Designing a minibinder for a phosphotransferase IIA subunit

The target is the lichenan-specific phosphotransferase enzyme IIA component.

Target sequence: MMTTAEQIPFQLILNSGNARSFAMEALQFAKQGKMAEADEAMAKAKEAINEAHHFQTELIQSEARGEKTEISVLLIHAQDHLMNAITVKELAAEFIDLYKKLEAKGE

Starting binder sequence: NDAELDAKIDKLAKKAKKLLKKKAKNGDPEDAKKYENRVDILEDGGDQVKKAGTRDSKKAFVEFIIVWADKAGDQKLVRKAIRLLKSL

Nothing here was measured in a lab: the structures and the effects on binding are all computed predictions.

Problem: The starting binder is the first template, the design that mutations are added to and compared with. What does T54S+W68R do to it?

Solution: Predicted binding is weaker. The binder loses a methyl group at loop position 54 and trades an aromatic ring for a positive charge in helix 3. Neither version settles reliably on the target, so contacts cannot explain the difference. The template stays.

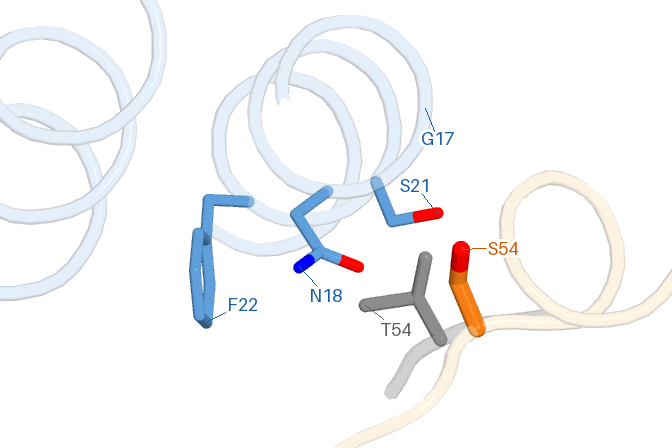
Binder T54S near target G17, N18, S21 and F22, with the old side chain gray, the new one orange and target residues blue. These views use one predicted model apiece and draw its polar contacts as dashes; a bond that most other predictions lack is treated as absent in the text.

Problem: What happens with S57G+F61Y, both in helix 3?

Solution: Predicted binding is much stronger. The binder now takes a definite position, with Y61 against target F10 and G57 grazing target L14, G17 and N18. Glycine may let the helices approach closely while tyrosine supplies an aromatic contact, though their contributions cannot be separated. This design becomes the template.

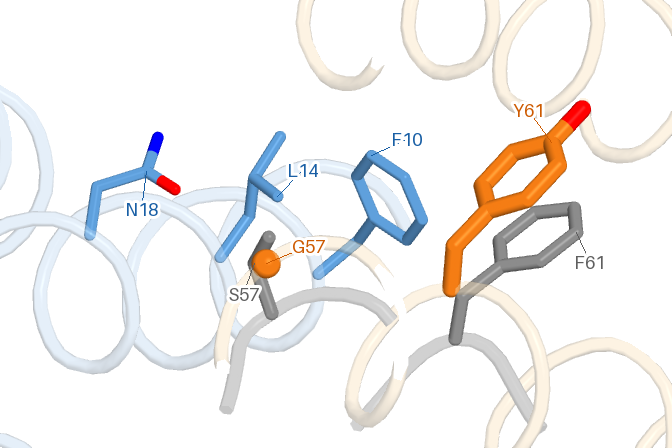
Binder S57G+F61Y with target F10, L14 and N18.

Problem: How does A60Q+Y61W fare in the same helix?

Solution: It is expected to hurt badly. In the template, binder A60 rests on target I13 and binder Y61 on target F10. With both enlarged, no reliable binding arrangement emerges. Crowding at either position is a plausible cause, and both mutations are dropped.

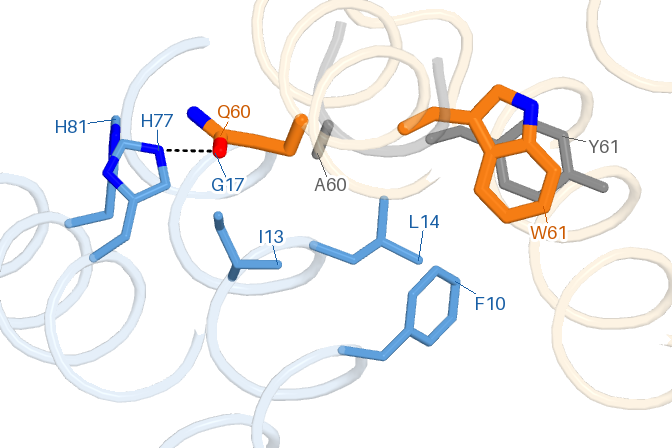
Binder A60Q+Y61W among target residues including F10, I13 and L14.

Problem: What about Q48S+Y61M?

Solution: The predicted effect is strongly negative. Binder Q48, in helix 2, hydrogen bonds to target Q11 and lies against target L14, whereas the shorter serine only brushes L14. Binder M61 still meets target F10, but without a ring. Binder D56 also loses its packing and backbone hydrogen bond with target S21. Any of these losses could matter, and the template is kept.

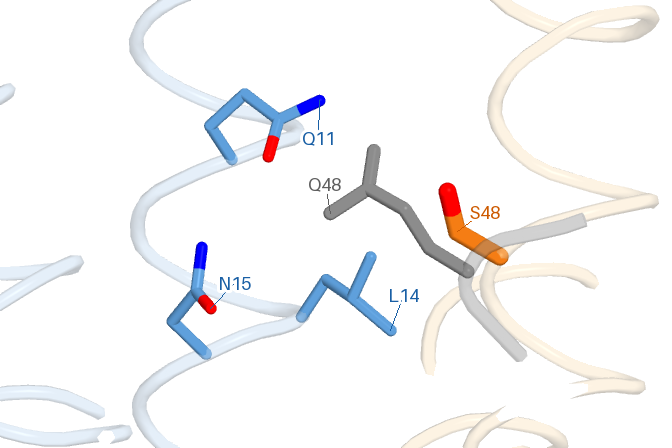
Binder Q48S beside target Q11, L14 and N15.

Problem: How does the binder respond to K34N+A52I in helix 2?

Solution: Predicted binding is greatly reduced. Binder position 34 only skims target E6 with either side chain. At 52, isoleucine turns alanine's faint contact with target N18 and F22 into real packing. The contacts give no clear reason for the drop, although extra bulk might disturb the neighboring binder loop. Neither mutation is retained.

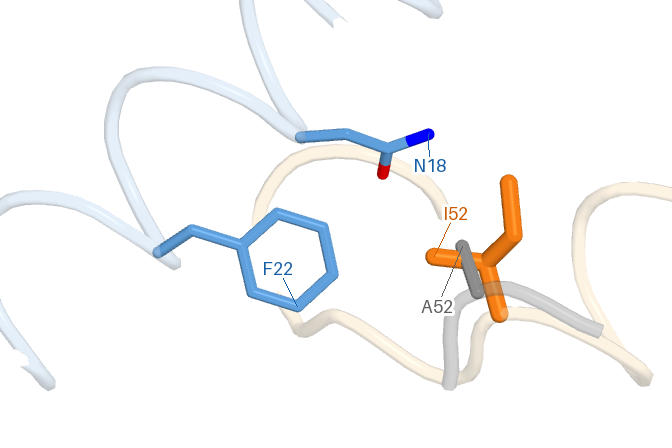
Binder A52I next to target N18 and F22.

Problem: What follows from N37Q+Q48E, also in helix 2?

Solution: This is expected to be a weaker binder. Its Q37 sits against target T4 as asparagine does, and its E48 keeps the hydrogen bond to target Q11 and the contact with target L14. With those contacts preserved, the cause is unclear; partly burying a new charge is one possibility. The template stands.

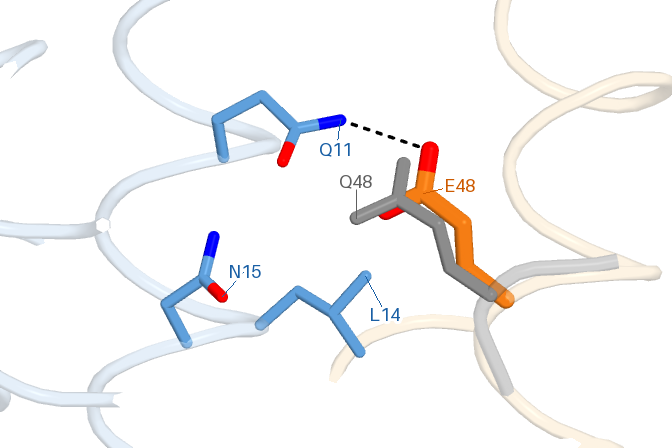
Binder Q48E with target Q11, L14 and N15.

Problem: What is the effect of N26T+A60G?

Solution: Predicted binding is reduced. Binder position 26, in helix 1, has no lasting contact with the target either way. At 60, removing the methyl group that rests on target I13 leaves only glancing contact with I13 and L14. Lost packing, or glycine's tendency to loosen helices, may be responsible. The pair is set aside.

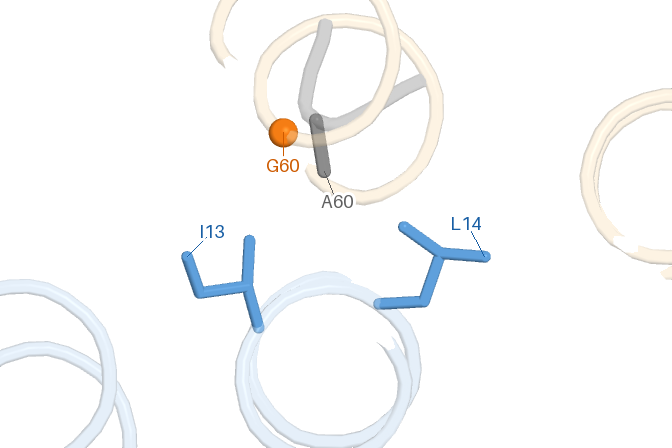
Binder A60G opposite target I13 and L14.

Problem: How does R38K+T54S compare with the template?

Solution: It is expected to be a far weaker binder. In helix 2, lysine still touches target E6 but loses arginine's salt bridge to it. In the loop, serine keeps threonine's hydrogen bond and packing with target N18 but gives up target S21 and F22. Each conservative swap thus removes something that probably matters, and neither is kept.

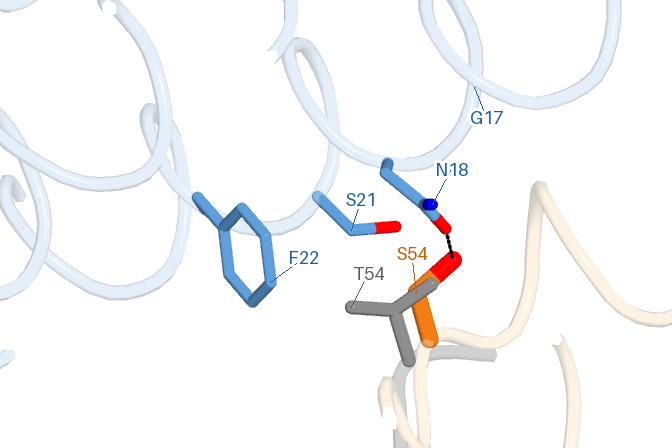
Binder T54S alongside target G17, N18, S21 and F22.

Problem: What does A52M+W68K do?

Solution: The predicted effect is sharply negative. Binder A52 lightly touches target N18 and F22, and binder W68 grazes target E6, yet the mutant has no dependable placement at all. As with A52I, a larger residue at 52 may fit poorly, but the lysine could contribute too. The template remains.

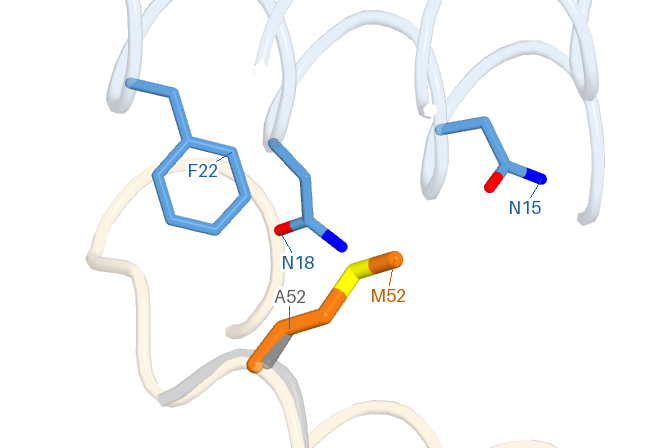
Binder A52M near target N15, N18 and F22.

Problem: And I41N+V67W, in helices 2 and 3?

Solution: The pair is expected to hurt. Binder I41 lies across target E6, Q7 and F10, while asparagine reaches only Q7 and F10. Binder position 67 contacts target L74 before and after. A polar amide is probably a poorer neighbor for the target's phenyl ring, though tryptophan's bulk may also count. Both are discarded.

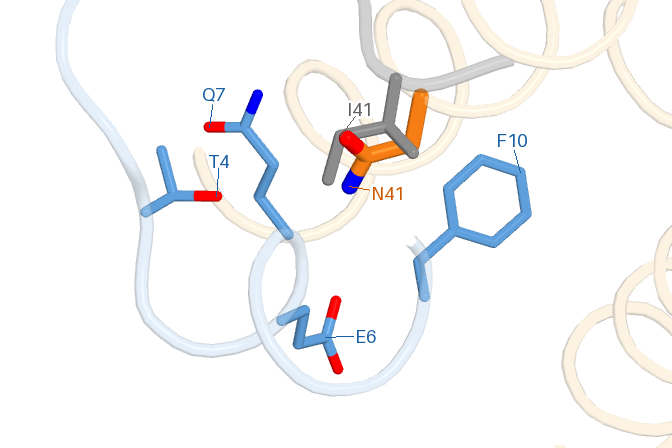
Binder I41N with target T4, E6, Q7 and F10.

Problem: What comes of N37S+G53N?

Solution: Predicted binding is improved. Where binder N37 simply rests against target T4, serine forms a hydrogen bond to it. Binder loop position 53 makes no sustained target contact in either form. The new bond is the likelier explanation, although an effect on loop shape is possible. Both mutations enter the template.

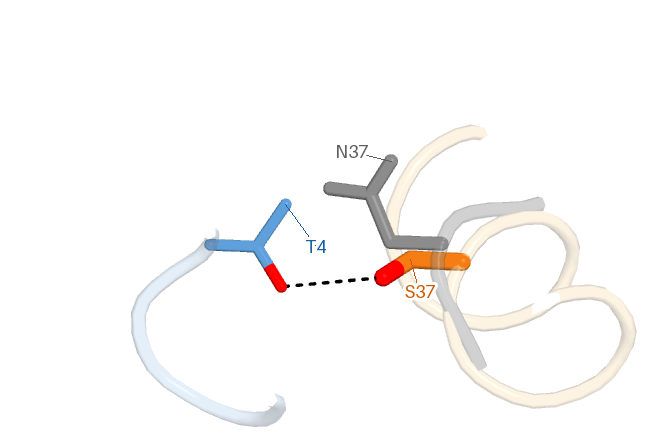
Binder N37S beside target T4.

Problem: What does K18R+V39A, in helices 1 and 2, change?

Solution: It is expected to help. Neither binder position holds a contact with the target before or after, and binder W68 eases away from target E6. The contacts do not explain the gain, which might come from how the binder's own helices settle together. This design is the new template.

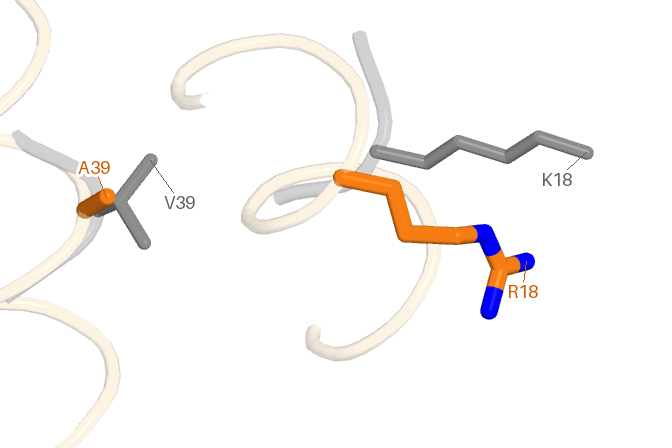
Binder K18R+V39A, with no target residue near enough to draw.

Problem: How does D44I+D56K perform?

Solution: Predicted binding is much weaker. Binder D56, in helix 3, forms a salt bridge with target R20 and hydrogen bonds to target S21. Lysine keeps the backbone bond and the packing on target G17 and S21, but loses the side-chain bond and puts a positive charge beside R20. In helix 2, position 44 exchanges a faint touch of target M1 for packing on M2, and elsewhere binder F64 leaves target P9. Charge repulsion is the leading suspect, though it is not tested alone. The template is retained.

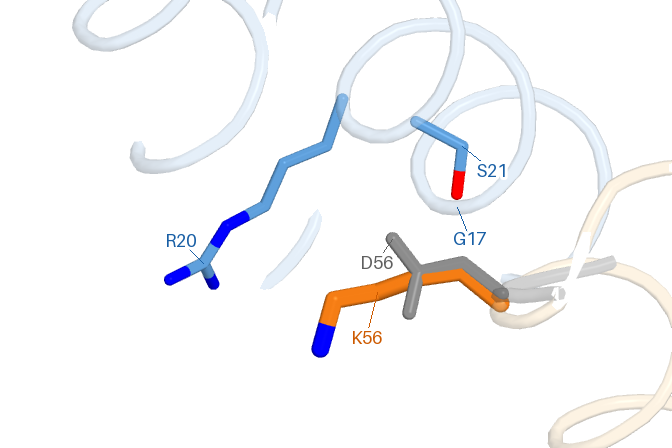
Binder D56K facing target G17, R20 and S21.

Problem: Where does W68F+V78A lead?

Solution: Predicted binding is essentially unchanged. Binder W68 only brushes target E6 and F10, while phenylalanine settles against E6. Position 78, in binder helix 4, has no steady partner on the target. Target L14 gains contact with binder A60 and loses it with binder V49, so the shifts may cancel. The template stays as it is.

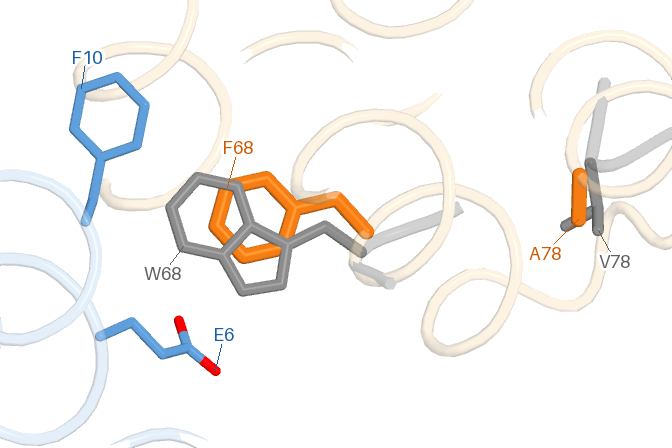
Binder W68F+V78A with target E6 and F10.

Problem: What results from L12Y+W68F?

Solution: The predicted effect is about neutral. Binder F68 again meets target E6, binder V49 again leaves target L14, and position 12 in helix 1 does not engage the target. Binder E63 gains a hydrogen bond to target H77, but that bond also appears in several designs with weaker predicted binding, so it seems to count for little. Neither mutation is adopted.

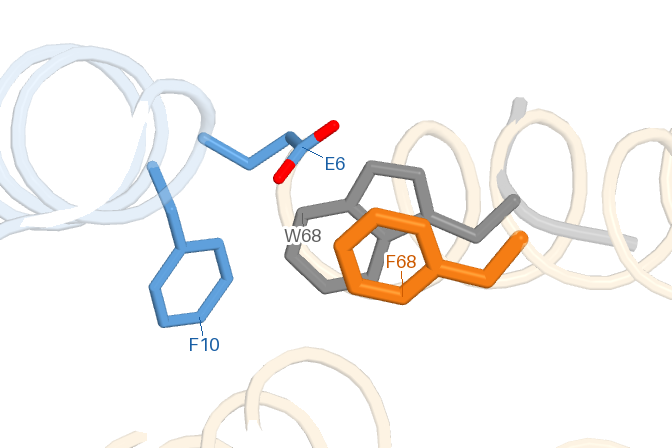
Binder W68F near target E6 and F10.

Problem: What happens with S37T+G57M?

Solution: Predicted binding is drastically reduced. In the template, binder S37 hydrogen bonds to target T4, and binder G57 sits close to target L14, G17 and N18. The mutant cannot be placed with confidence. Methionine probably has no room where glycine fits, though threonine's added methyl group may share the blame. Both are left out.

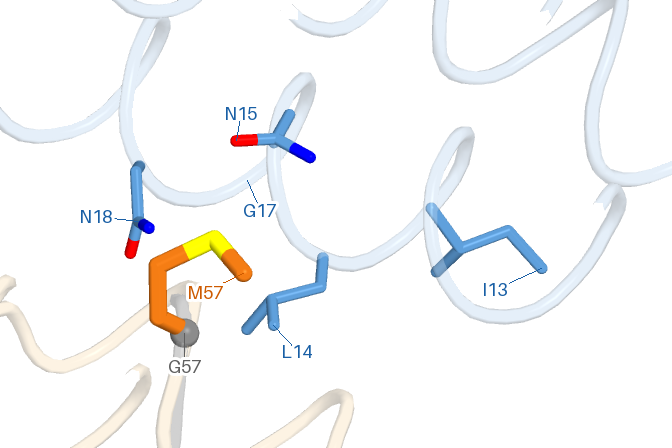
Binder G57M laid onto the template's pose, with target I13, L14, N15, G17 and N18.

The best design overall carries K18R+N37S+V39A+G53N+S57G+F61Y. It has a confidently modelled interface and is expected to be a far stronger binder than the start.

Final binder sequence: NDAELDAKIDKLAKKAKRLLKKKAKNGDPEDAKKYESRADILEDGGDQVKKANTRDGKKAYVEFIIVWADKAGDQKLVRKAIRLLKSL

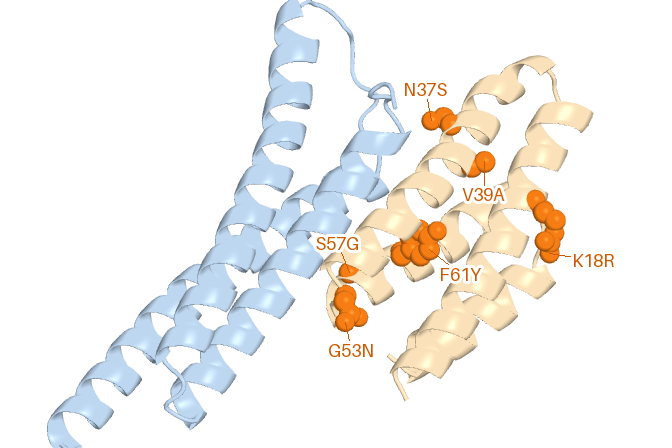
The whole final complex, with the target pale blue, the binder pale orange and side chains that differ from the start as orange spheres.

For this target, the predictions favor a hydrophobic center built from binder helices 2 and 3. Target F10 is met by an aliphatic I41 and aromatic Y61 and F64 on the binder, with F64 also reaching target P9, I13 and L74. Binder V49 covers target L14, and binder A60 covers target I13. Small residues appear to suit the close approaches: glycine at binder position 57 and alanine at 52 and 60.

Around that center, they favor well-matched polar groups. Binder S37 hydrogen bonds to target T4, and a neutral binder Q48 to target Q11. Binder T54 bonds to target N18 while leaning on S21 and F22. Salt bridges pair binder R38 with target E6 and binder D56 with target R20. Binder position 68 accepts either tryptophan or phenylalanine.

The predictions argue against bulk at binder positions 52, 57 and 60, a positive charge facing target R20, a polar residue at binder 41, replacing binder Y61 with tryptophan or methionine, and trimming binder R38, Q48, T54 or A60. Because the mutations come in pairs, each of these single-position preferences remains an inference.